Target: MarR family transcriptional regulator from Micrococcaceae.

Target sequence: MGKIRMQRAYSAPDGGYRILVDRLWPRGIAKEDAELDEWAKDVAPSPELRTWFNHREHRFDEFREQYIAELEDGPATEEAERLLELIKDQDDVVLVYATKDEEHNNAVVLLEFLDENL

Starting design, a three-helix minibinder: SELERRRRERMARYRGMSRRELERELKRLKAQQKYLRKQFRAVRRRLKEARARSGGKSTPEIERLKAERQALIQQWADVLFKIMDLKEVLYEQ

Computed backbone of the complex, before any changes:
Amino acid sequence: MGKIRMQRAYSAPDGGYRILVDRLWPRGIAKEDAELDEWAKDVAPSPELRTWFNHREHRFDEFREQYIAELEDGPATEEAERLLELIKDQDDVVLVYATKDEEHNNAVVLLEFLDENL
Amino acid sequence: SELERRRRERMARYRGMSRRELERELKRLKAQQKYLRKQFRAVRRRLKEARARSGGKSTPEIERLKAERQALIQQWADVLFKIMDLKEVLYEQ
């Protein structure tokens, strides 16, 4: 609810428990500068789904449907369950992502999923 | 690459199909995906039970279940590519 928020990896870190939720490391960011507490790469969309979506916003509705299936009963389920338990112990969780499209990305879908399942 | 060649062949096949044929094929693929979701749930349940029995230590049973999950991930990828490509062709129409 007020527990989970999103931030682009390229924005200045502003606290919280910071979790990178992309499968690939953000280009041009040194690890010591990212201030990440975790890199949950196995919660990210499958490489196949990411490649098919490839930032194409007209595909977002289908991307969302398929990524939710991966989180519920697919390749990402175990890591999603781990994150749900971890978040219970945190006051301020920040899902960190790289894409410049702040509305049509994997972090938006993951945030929705986590909020609905806490 | 082999993946690119297989995708090109699949796209050509889908583009040669009528909308009704594409919708029927999509229904079949979604049913296949639903079956895979059931198998993921079953393997997850068995892994939980096996880990509880072992106190979290890896065992031959746990390793076999992990291999089964990996095979399911590959099957998921195959079905997902087909669904995505088919929907792309449907959007073109």

Nothing here was measured: the structures are models, and each change's effect on binding was judged by computation, from a model's own assessment of the interface.

## Variant 1: Arg69→His with Ala77→Tyr

Both replacements sat on the binder's helix 3. In the starting design, which served as the first baseline, Arg69 formed a salt bridge with the target's Glu78, while Ala77 was a small contact against the target's Glu48. Together the two replacements reduced predicted binding, so the baseline stayed as it was. His69 kept no steady contact with the target. Tyr77 still lay against Glu48 and also reached the target's Ser46. The extra contact from the larger ring evidently did not make up for what was lost, and the missing charge pair with Glu78 is a plausible part of the cost. Because the changes came together, neither can be blamed alone.

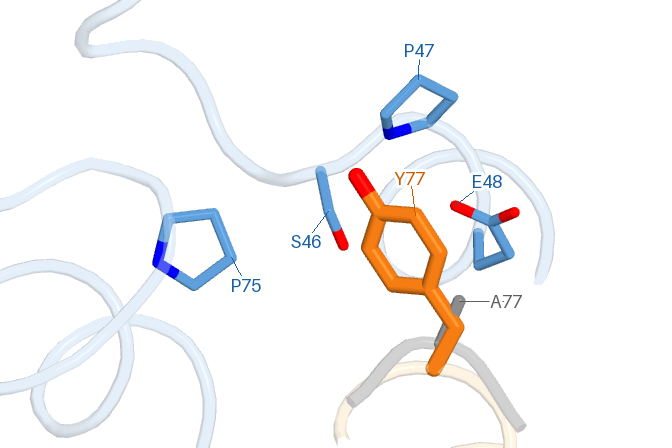
Ala77→Tyr beside the target's Ser46, Pro47, Glu48 and Pro75, with the old side chain in gray, the new one in orange and the target in blue. Dashes in these pictures mark polar contacts in a single prediction; only those that persist from model to model count as bonds in the text.

## Variant 2: Gln33→His with Arg41→Tyr

This pair was on helix 2. In the baseline, Gln33 hydrogen-bonded to the target's Gln66, and Arg41 lay against the target's Asp73 and formed a salt bridge with it. With both replaced, computed binding went down sharply, and the baseline was kept. The model could not place the variant with confidence, so no new contacts can be read for His33 or Tyr41. Tyrosine carries no positive charge to offer Asp73, which may have contributed, but the pair does not show which replacement mattered more.

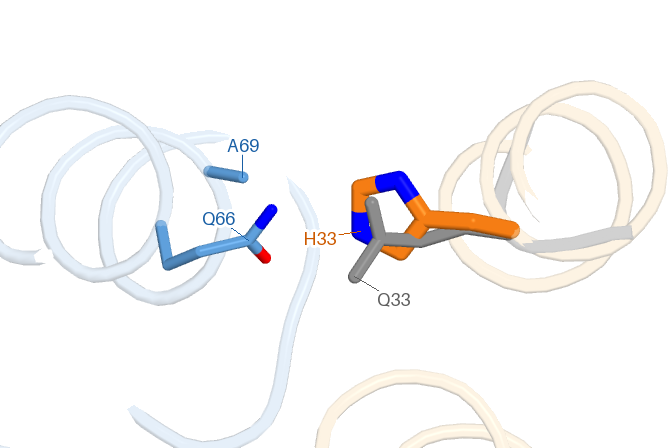
Gln33→His near the target's Gln66 and Ala69, with the variant laid onto the earlier design's pose.

## Variant 3: Ile73→Val

Ile73, on helix 3, rested against the target's Pro75, a greasy contact at the edge of a loop. Valine is also greasy and branched, but smaller. Predicted binding was essentially unchanged, and the baseline was retained. Val73 no longer held a steady contact with the target, while the binder's Arg69 gained a hydrogen bond to the backbone of Pro75. That new bond may have offset the lost packing, which would fit a result so close to even.

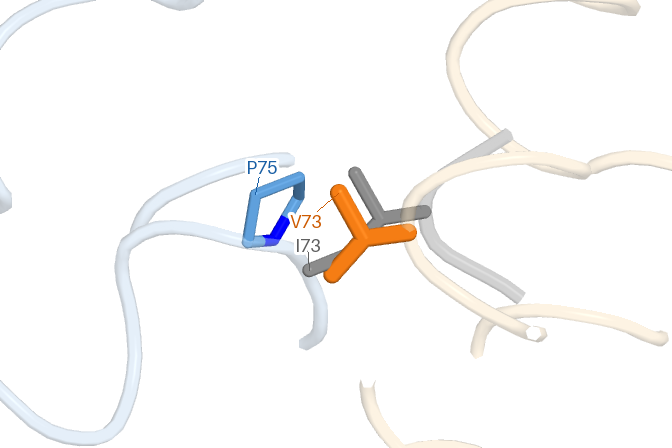
Ile73→Val beside the target's Pro75.

## Variant 4: Ala77→Val

Here Ala77 was replaced alone. In the baseline its small side chain sat against the target's Glu48, on helix 3's contact face. The variant came out far behind in the prediction and was not carried forward. Val77 had no reliable placement, so the contacts cannot explain the drop. One possibility is that there is little room for a bulkier side chain here. Size alone does not settle it, though, since the still larger tyrosine, tried together with Arg69→His, lost less ground.

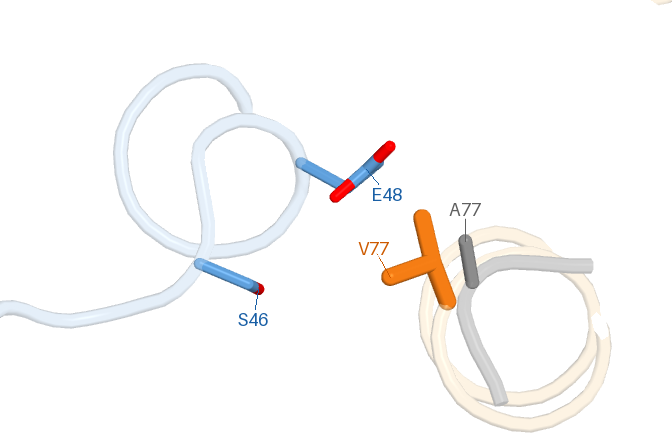
Ala77→Val near the target's Ser46 and Glu48, with the variant laid onto the earlier design's pose.

## Variant 5: Met84→Leu

Met84, on helix 3, packed against the target's Trp52 and Gln66. Leucine is similarly greasy but more compact and branched. This variant came out ahead in the prediction, and Leu84 was carried forward into the new baseline. The side chain kept its contact with Trp52, gave up Gln66 and picked up the target's Leu49. Trading a polar neighbor for a greasy one is a likely reason for the gain, since leucine and Leu49 are both nonpolar.

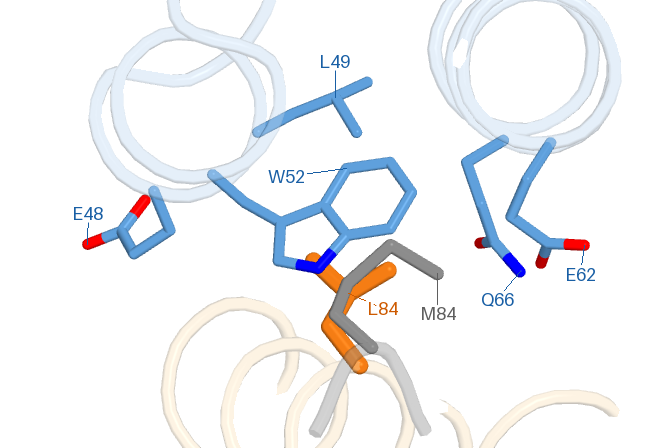
Met84→Leu among the target's Glu48, Leu49, Trp52, Glu62 and Gln66.

## Variant 6: Arg51→His

Arg51, on helix 2, formed a salt bridge with the target's Glu78. Histidine is smaller and usually carries little positive charge at neutral pH. Computed binding barely moved, and the baseline kept its arginine. His51 made no steady contact with the target, but Arg69 on the neighboring helix gained a hydrogen bond to the backbone of the target's Pro75. In the baseline Arg69 also paired with Glu78, so the charge from Arg51 may have been partly redundant.

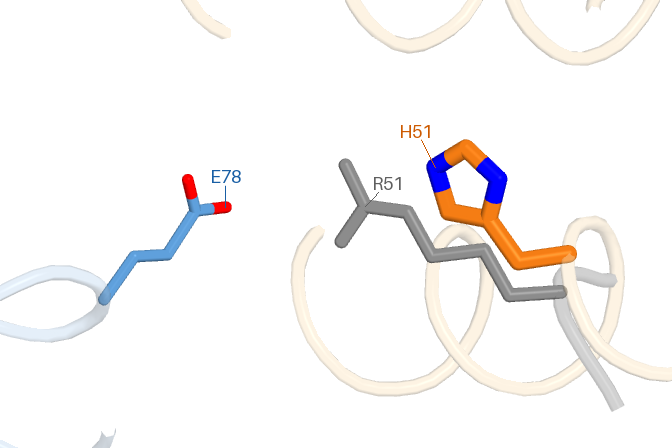
Arg51→His beside the target's Glu78.

## Variant 7: Arg37→His

Arg37, on helix 2, lay against the target's Ala69 and Asp73 and made salt bridges with Glu72 and Asp73. The histidine replacement cut predicted binding heavily, leaving the baseline in place. His37 still packed against Ala69 and Asp73, and its side chain hydrogen-bonded to the backbone of Asp73. What disappeared was the charge pairing with the two acids. With the packing largely kept, that loss is the likeliest cost the contacts show.

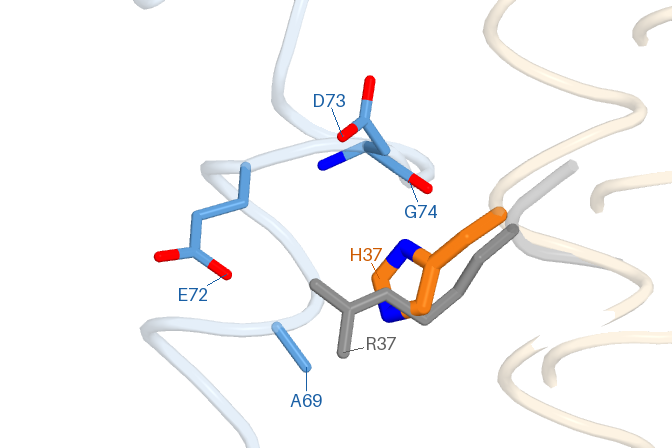
Arg37→His beside the target's Ala69, Glu72, Asp73 and Gly74.

## Variant 8: Ile73→Lys

This variant returned to Ile73 and its contact with the target's Pro75, now exchanging a greasy side chain for a long, charged one. Predicted binding was reduced, and isoleucine stayed in the baseline. Lys73 still lay against Pro75, so the contact itself survived. The likely difference is polarity: proline offers a lysine's charge no partner, whereas the earlier valine, which stayed nonpolar, had cost nothing noticeable.

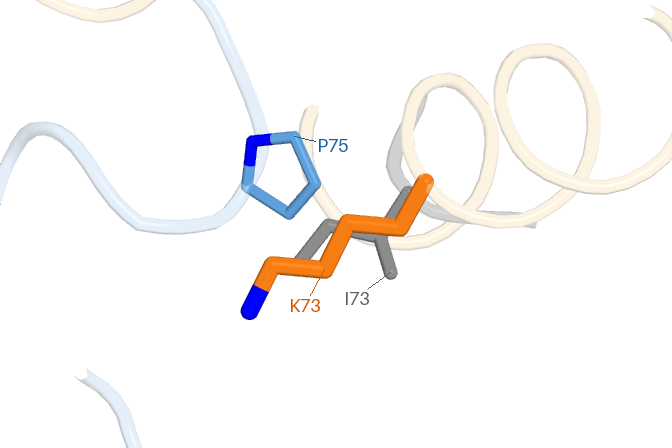
Ile73→Lys beside the target's Pro75.

## Variant 9: Glu88→His

Glu88, near the end of helix 3, formed a salt bridge with the target's Arg59. With histidine there, the variant came out behind in the prediction, and glutamate was kept. His88 still reached Arg59 through a hydrogen bond, but it no longer brought a negative charge. A basic arginine should favor an acidic partner, which offers a simple reason for the loss.

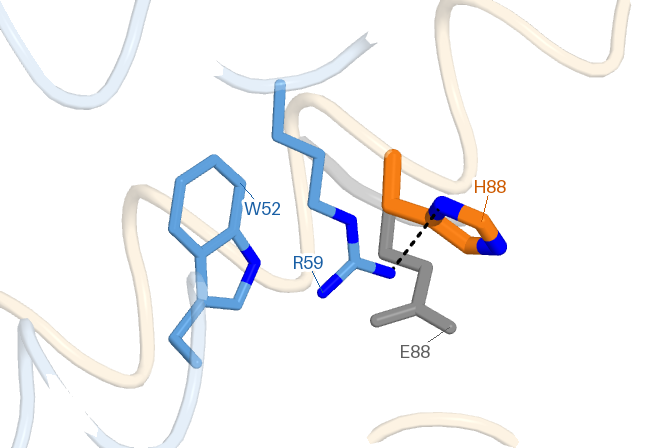
Glu88→His near the target's Trp52 and Arg59.

## Variant 10: Trp76→Val with Leu80→Ile

These two positions lie one turn apart on helix 3. Trp76 packed against the target's Ala69, Glu70 and Pro75 and hydrogen-bonded to Glu70. Leu80 packed against the target's Leu49 and Gln66. Computed binding fell a long way with both replaced, and neither change was kept. Val76 held no steady contact, and Ile80 made only faint ones with Gln66 and Glu70. The damage spread: the binder's Phe40 lost Pro75, and Ala77 lost Glu48. Valine is far smaller than tryptophan and cannot hydrogen-bond through its side chain, which probably accounts for part of the fall, though the share due to Ile80 is unknown.

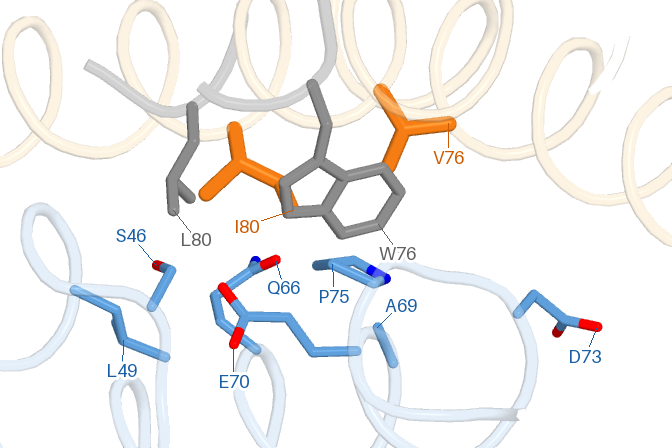
Trp76→Val and Leu80→Ile among the target's Ser46, Leu49, Gln66, Ala69, Glu70, Asp73 and Pro75.

## Variant 11: Phe40→Tyr

Phe40, on helix 2, packed against the target loop at Asp73, Gly74 and Pro75. Tyrosine keeps the aromatic ring and adds one hydroxyl group. The effect was large and unfavorable: predicted binding was much reduced, and the baseline kept phenylalanine. Tyr40 gained a hydrogen bond to the backbone of Gly74 and still touched Asp73 and Gly74, but it lost Pro75. The binder's Trp76 also lost its packing on Pro75 and its hydrogen bond to Glu70. The added polar group seems to have cost more greasy contact than its new bond returned.

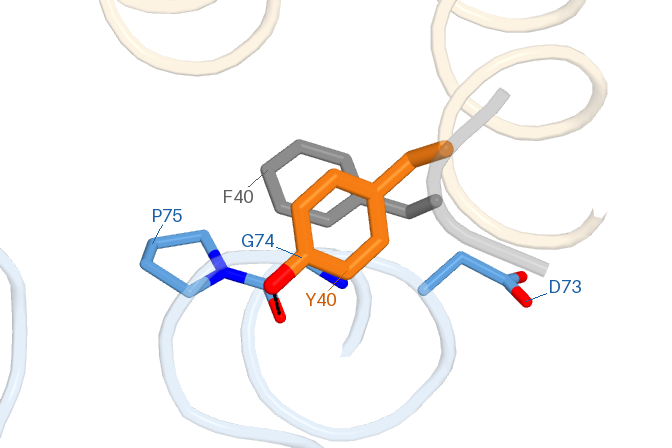
Phe40→Tyr beside the target's Asp73, Gly74 and Pro75.

## Variant 12: Arg37→Val

Position 37 was changed again, from the baseline arginine that packed on the target's Ala69 and Asp73 and paired with Glu72 and Asp73. Valine is short and uncharged. The variant fell far behind in the prediction, and Arg37 remained. Val37 touched only Asp73, and the neighboring Phe40 lost its own contact with that residue. A greasy side chain has little to offer an acidic patch, so the lost charge and polarity are the probable causes.

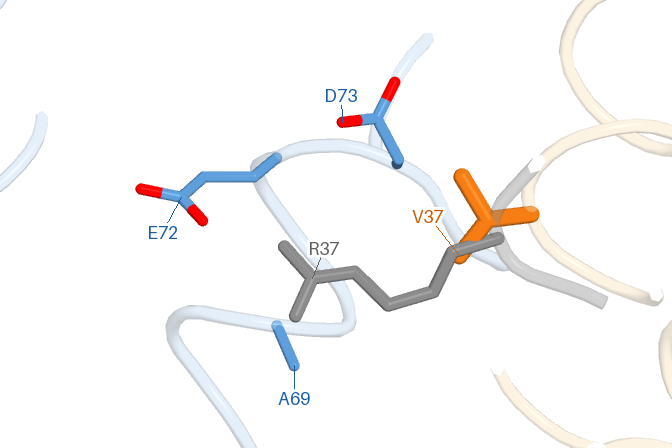
Arg37→Val beside the target's Ala69, Glu72 and Asp73.

## Variant 13: Leu84→Ala

Leu84, carried in the baseline since it replaced methionine, packed against the target's Leu49 and Trp52. Alanine keeps the greasy character but removes most of the side chain. Computed binding dropped steeply, and leucine was kept. Ala84 still met Trp52 but no longer reached Leu49. The binder's Arg7 also came close to the target's Arg59, placing like charges near each other. The simplest inference is that alanine is too small to fill this greasy contact.

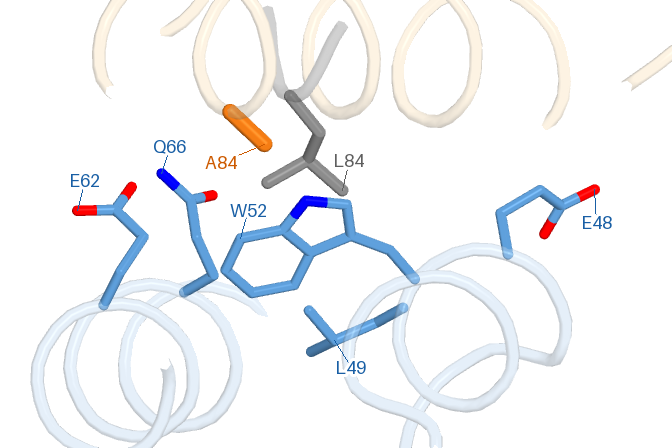
Leu84→Ala among the target's Glu48, Leu49, Trp52, Glu62 and Gln66.

## Variant 14: Arg44→Lys with Leu80→Phe

Arg44, on helix 2, packed against the target's Thr77 and Glu81 and formed a salt bridge with Glu81. Leu80, on helix 3, packed against Leu49 and Gln66. With lysine and phenylalanine in their places, predicted binding was reduced by a wide margin, and the baseline stood. The model gave no trustworthy placement for the variant, so its contacts explain nothing. Lysine keeps the positive charge, which makes the bulkier ring at position 80 a reasonable suspect, but the pair does not isolate it.

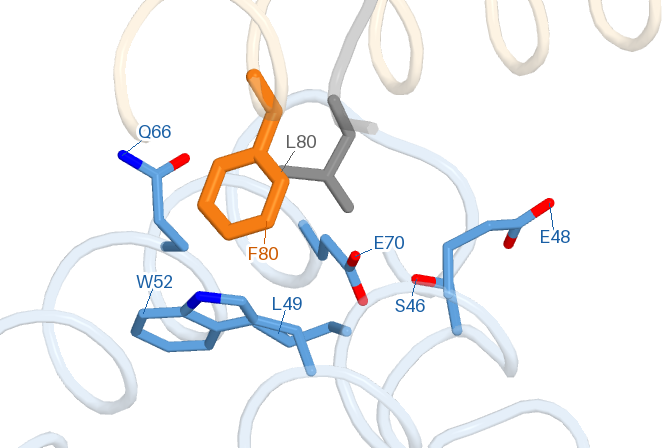
Leu80→Phe near the target's Ser46, Glu48, Leu49, Trp52, Gln66 and Glu70.

## Variant 15: Glu88→Asp

Glu88 was still paired with the target's Arg59 in the baseline. Aspartate carries the same negative charge on a side chain one carbon shorter. This variant came out far ahead in the prediction, and Asp88 joined Leu84 in the new baseline. The salt bridge with Arg59 remained, and Asp88 added a hydrogen bond to the target's Trp52. Keeping the charge while gaining a second partner is the likely source of the improvement, and it fits the earlier loss with histidine, which lacks that negative charge.

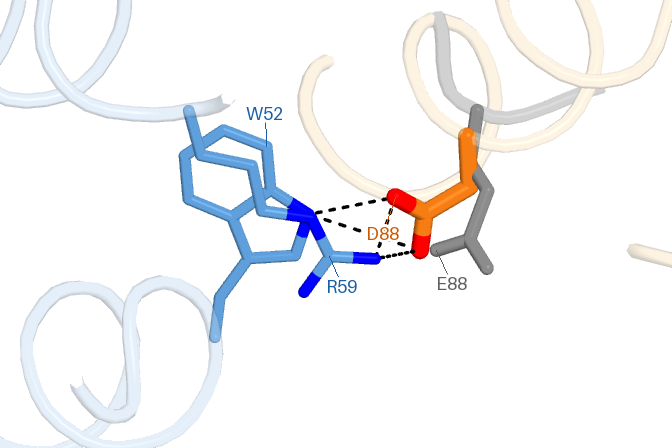
Glu88→Asp beside the target's Trp52 and Arg59.

## Variant 16: Arg37→Gln with Lys87→Phe

One replacement was on each helix. Arg37 still packed against the target's Ala69 and Asp73, with salt bridges to Glu72 and Asp73. Lys87, on helix 3, lay along the target's Glu62 and paired with its charge. The pair improved predicted binding, and both replacements were carried forward. Gln37 kept its packing on Asp73, and its side chain hydrogen-bonded to the backbone of Ala69. Phe87 packed against Trp52, Glu62 and Gln66. Nearby, the binder's Tyr91 shifted from His58 to Glu62, and its Glu92 came to rest on His58 and Arg59.

An aromatic ring beside Trp52 is a plausible gain. Glutamine, like the histidine and valine tried earlier, gives up the charge at position 37, so either its polar contact or Phe87 may have covered that cost. The pair cannot say which.

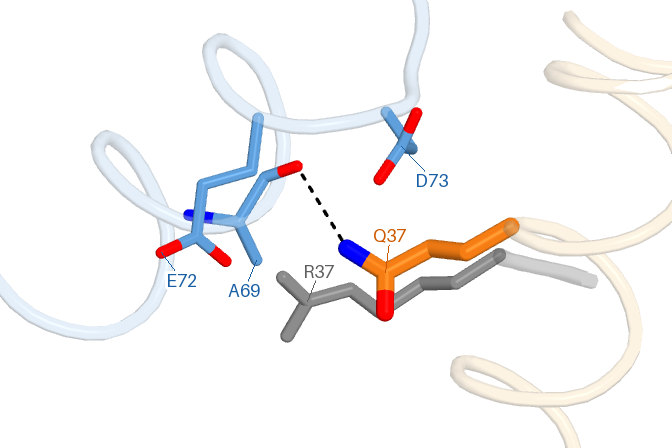
Arg37→Gln beside the target's Ala69, Glu72 and Asp73.

## Variant 17: Leu84→Ala

The alanine replacement was repeated on the newer baseline, where Leu84 again packed against the target's Leu49 and Trp52. Predicted binding went down, though less severely than before, and leucine stayed. Ala84 kept some contact with Trp52 and made a hydrogen bond to it through its own backbone, but Leu49 was lost. Elsewhere, Leu80 gained Glu48, while Phe87 lost Gln66, Tyr91 lost Glu62 and Glu92 lost His58. Too little greasy bulk remains the likely fault in both settings.

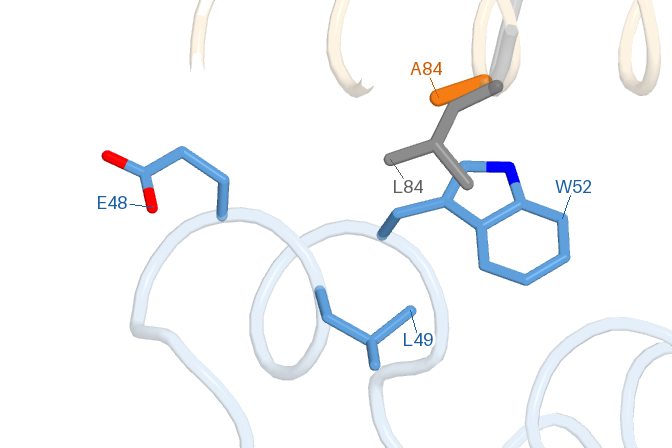
Leu84→Ala beside the target's Glu48, Leu49 and Trp52.

## Variant 18: Glu92→Asp

Glu92 sits in the loop after helix 3. It packed against the target's His58 and Arg59 and formed a salt bridge with Arg59. Aspartate again shortened the acid by one carbon. This time the prediction showed no real difference, and glutamate was kept. Asp92 held the salt bridge and its packing on Arg59, and exchanged its packing on His58 for a hydrogen bond. Preserving the charge probably explains why so little changed.

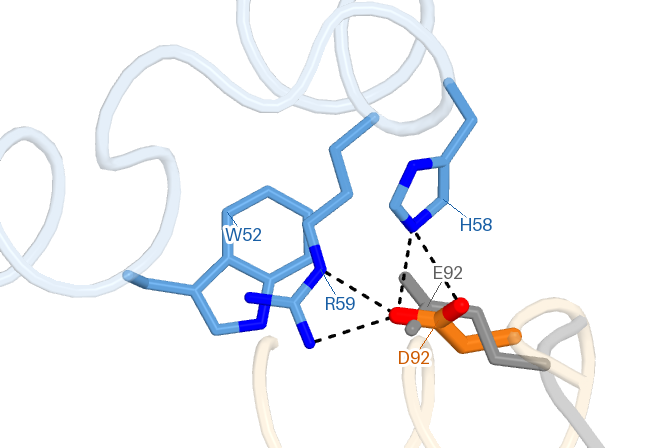
Glu92→Asp beside the target's Trp52, His58 and Arg59.

## The best design

The strongest design in the prediction was the baseline left standing after variant 18. It carries Arg37→Gln, Met84→Leu, Lys87→Phe and Glu88→Asp, and its computed binding is far better than that of the starting design.

Final design: SELERRRRERMARYRGMSRRELERELKRLKAQQKYLQKQFRAVRRRLKEARARSGGKSTPEIERLKAERQALIQQWADVLFKILDLFDVLYEQ

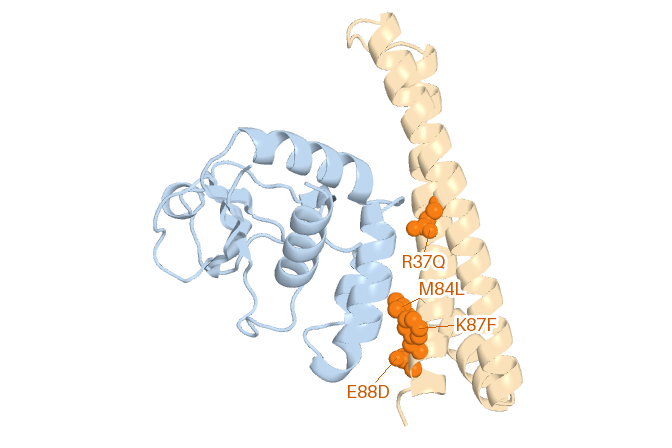
The whole final complex, with the target in pale blue, the binder in pale orange and the side chains that differ from the start as orange spheres.

## What this target wants from a binder

The predictions favor a greasy center on helix 3. Position 84 wants leucine, which meets the target's Leu49 and Trp52; methionine was weaker, and alanine lost ground on both baselines. Position 73 wants a nonpolar side chain against Pro75: isoleucine and valine were about equal, and lysine was worse. Ala77 is best left alone. Trp76 and Leu80 appear important, but they were changed only in pairs. On helix 2, Phe40 should stay phenylalanine, since even an added hydroxyl was costly.

Around that center, charge should oppose charge. The target's Arg59 favors acids: aspartate at 88, and either aspartate or glutamate at 92. The target's acidic stretch, including Asp73, Glu78 and Glu81, is met by Arg41, Arg44, Arg51 and Arg69. Arg51 could be replaced at little cost, while the others were tested only alongside a second change. Position 37 calls for a polar side chain that can reach Ala69 and Asp73. Histidine and valine did badly there, and glutamine is supported only together with Phe87, whose own contribution is equally unseparated.

The changes to avoid are shrinking the greasy contacts, putting polar groups against Pro75, and removing the negative charge facing Arg59.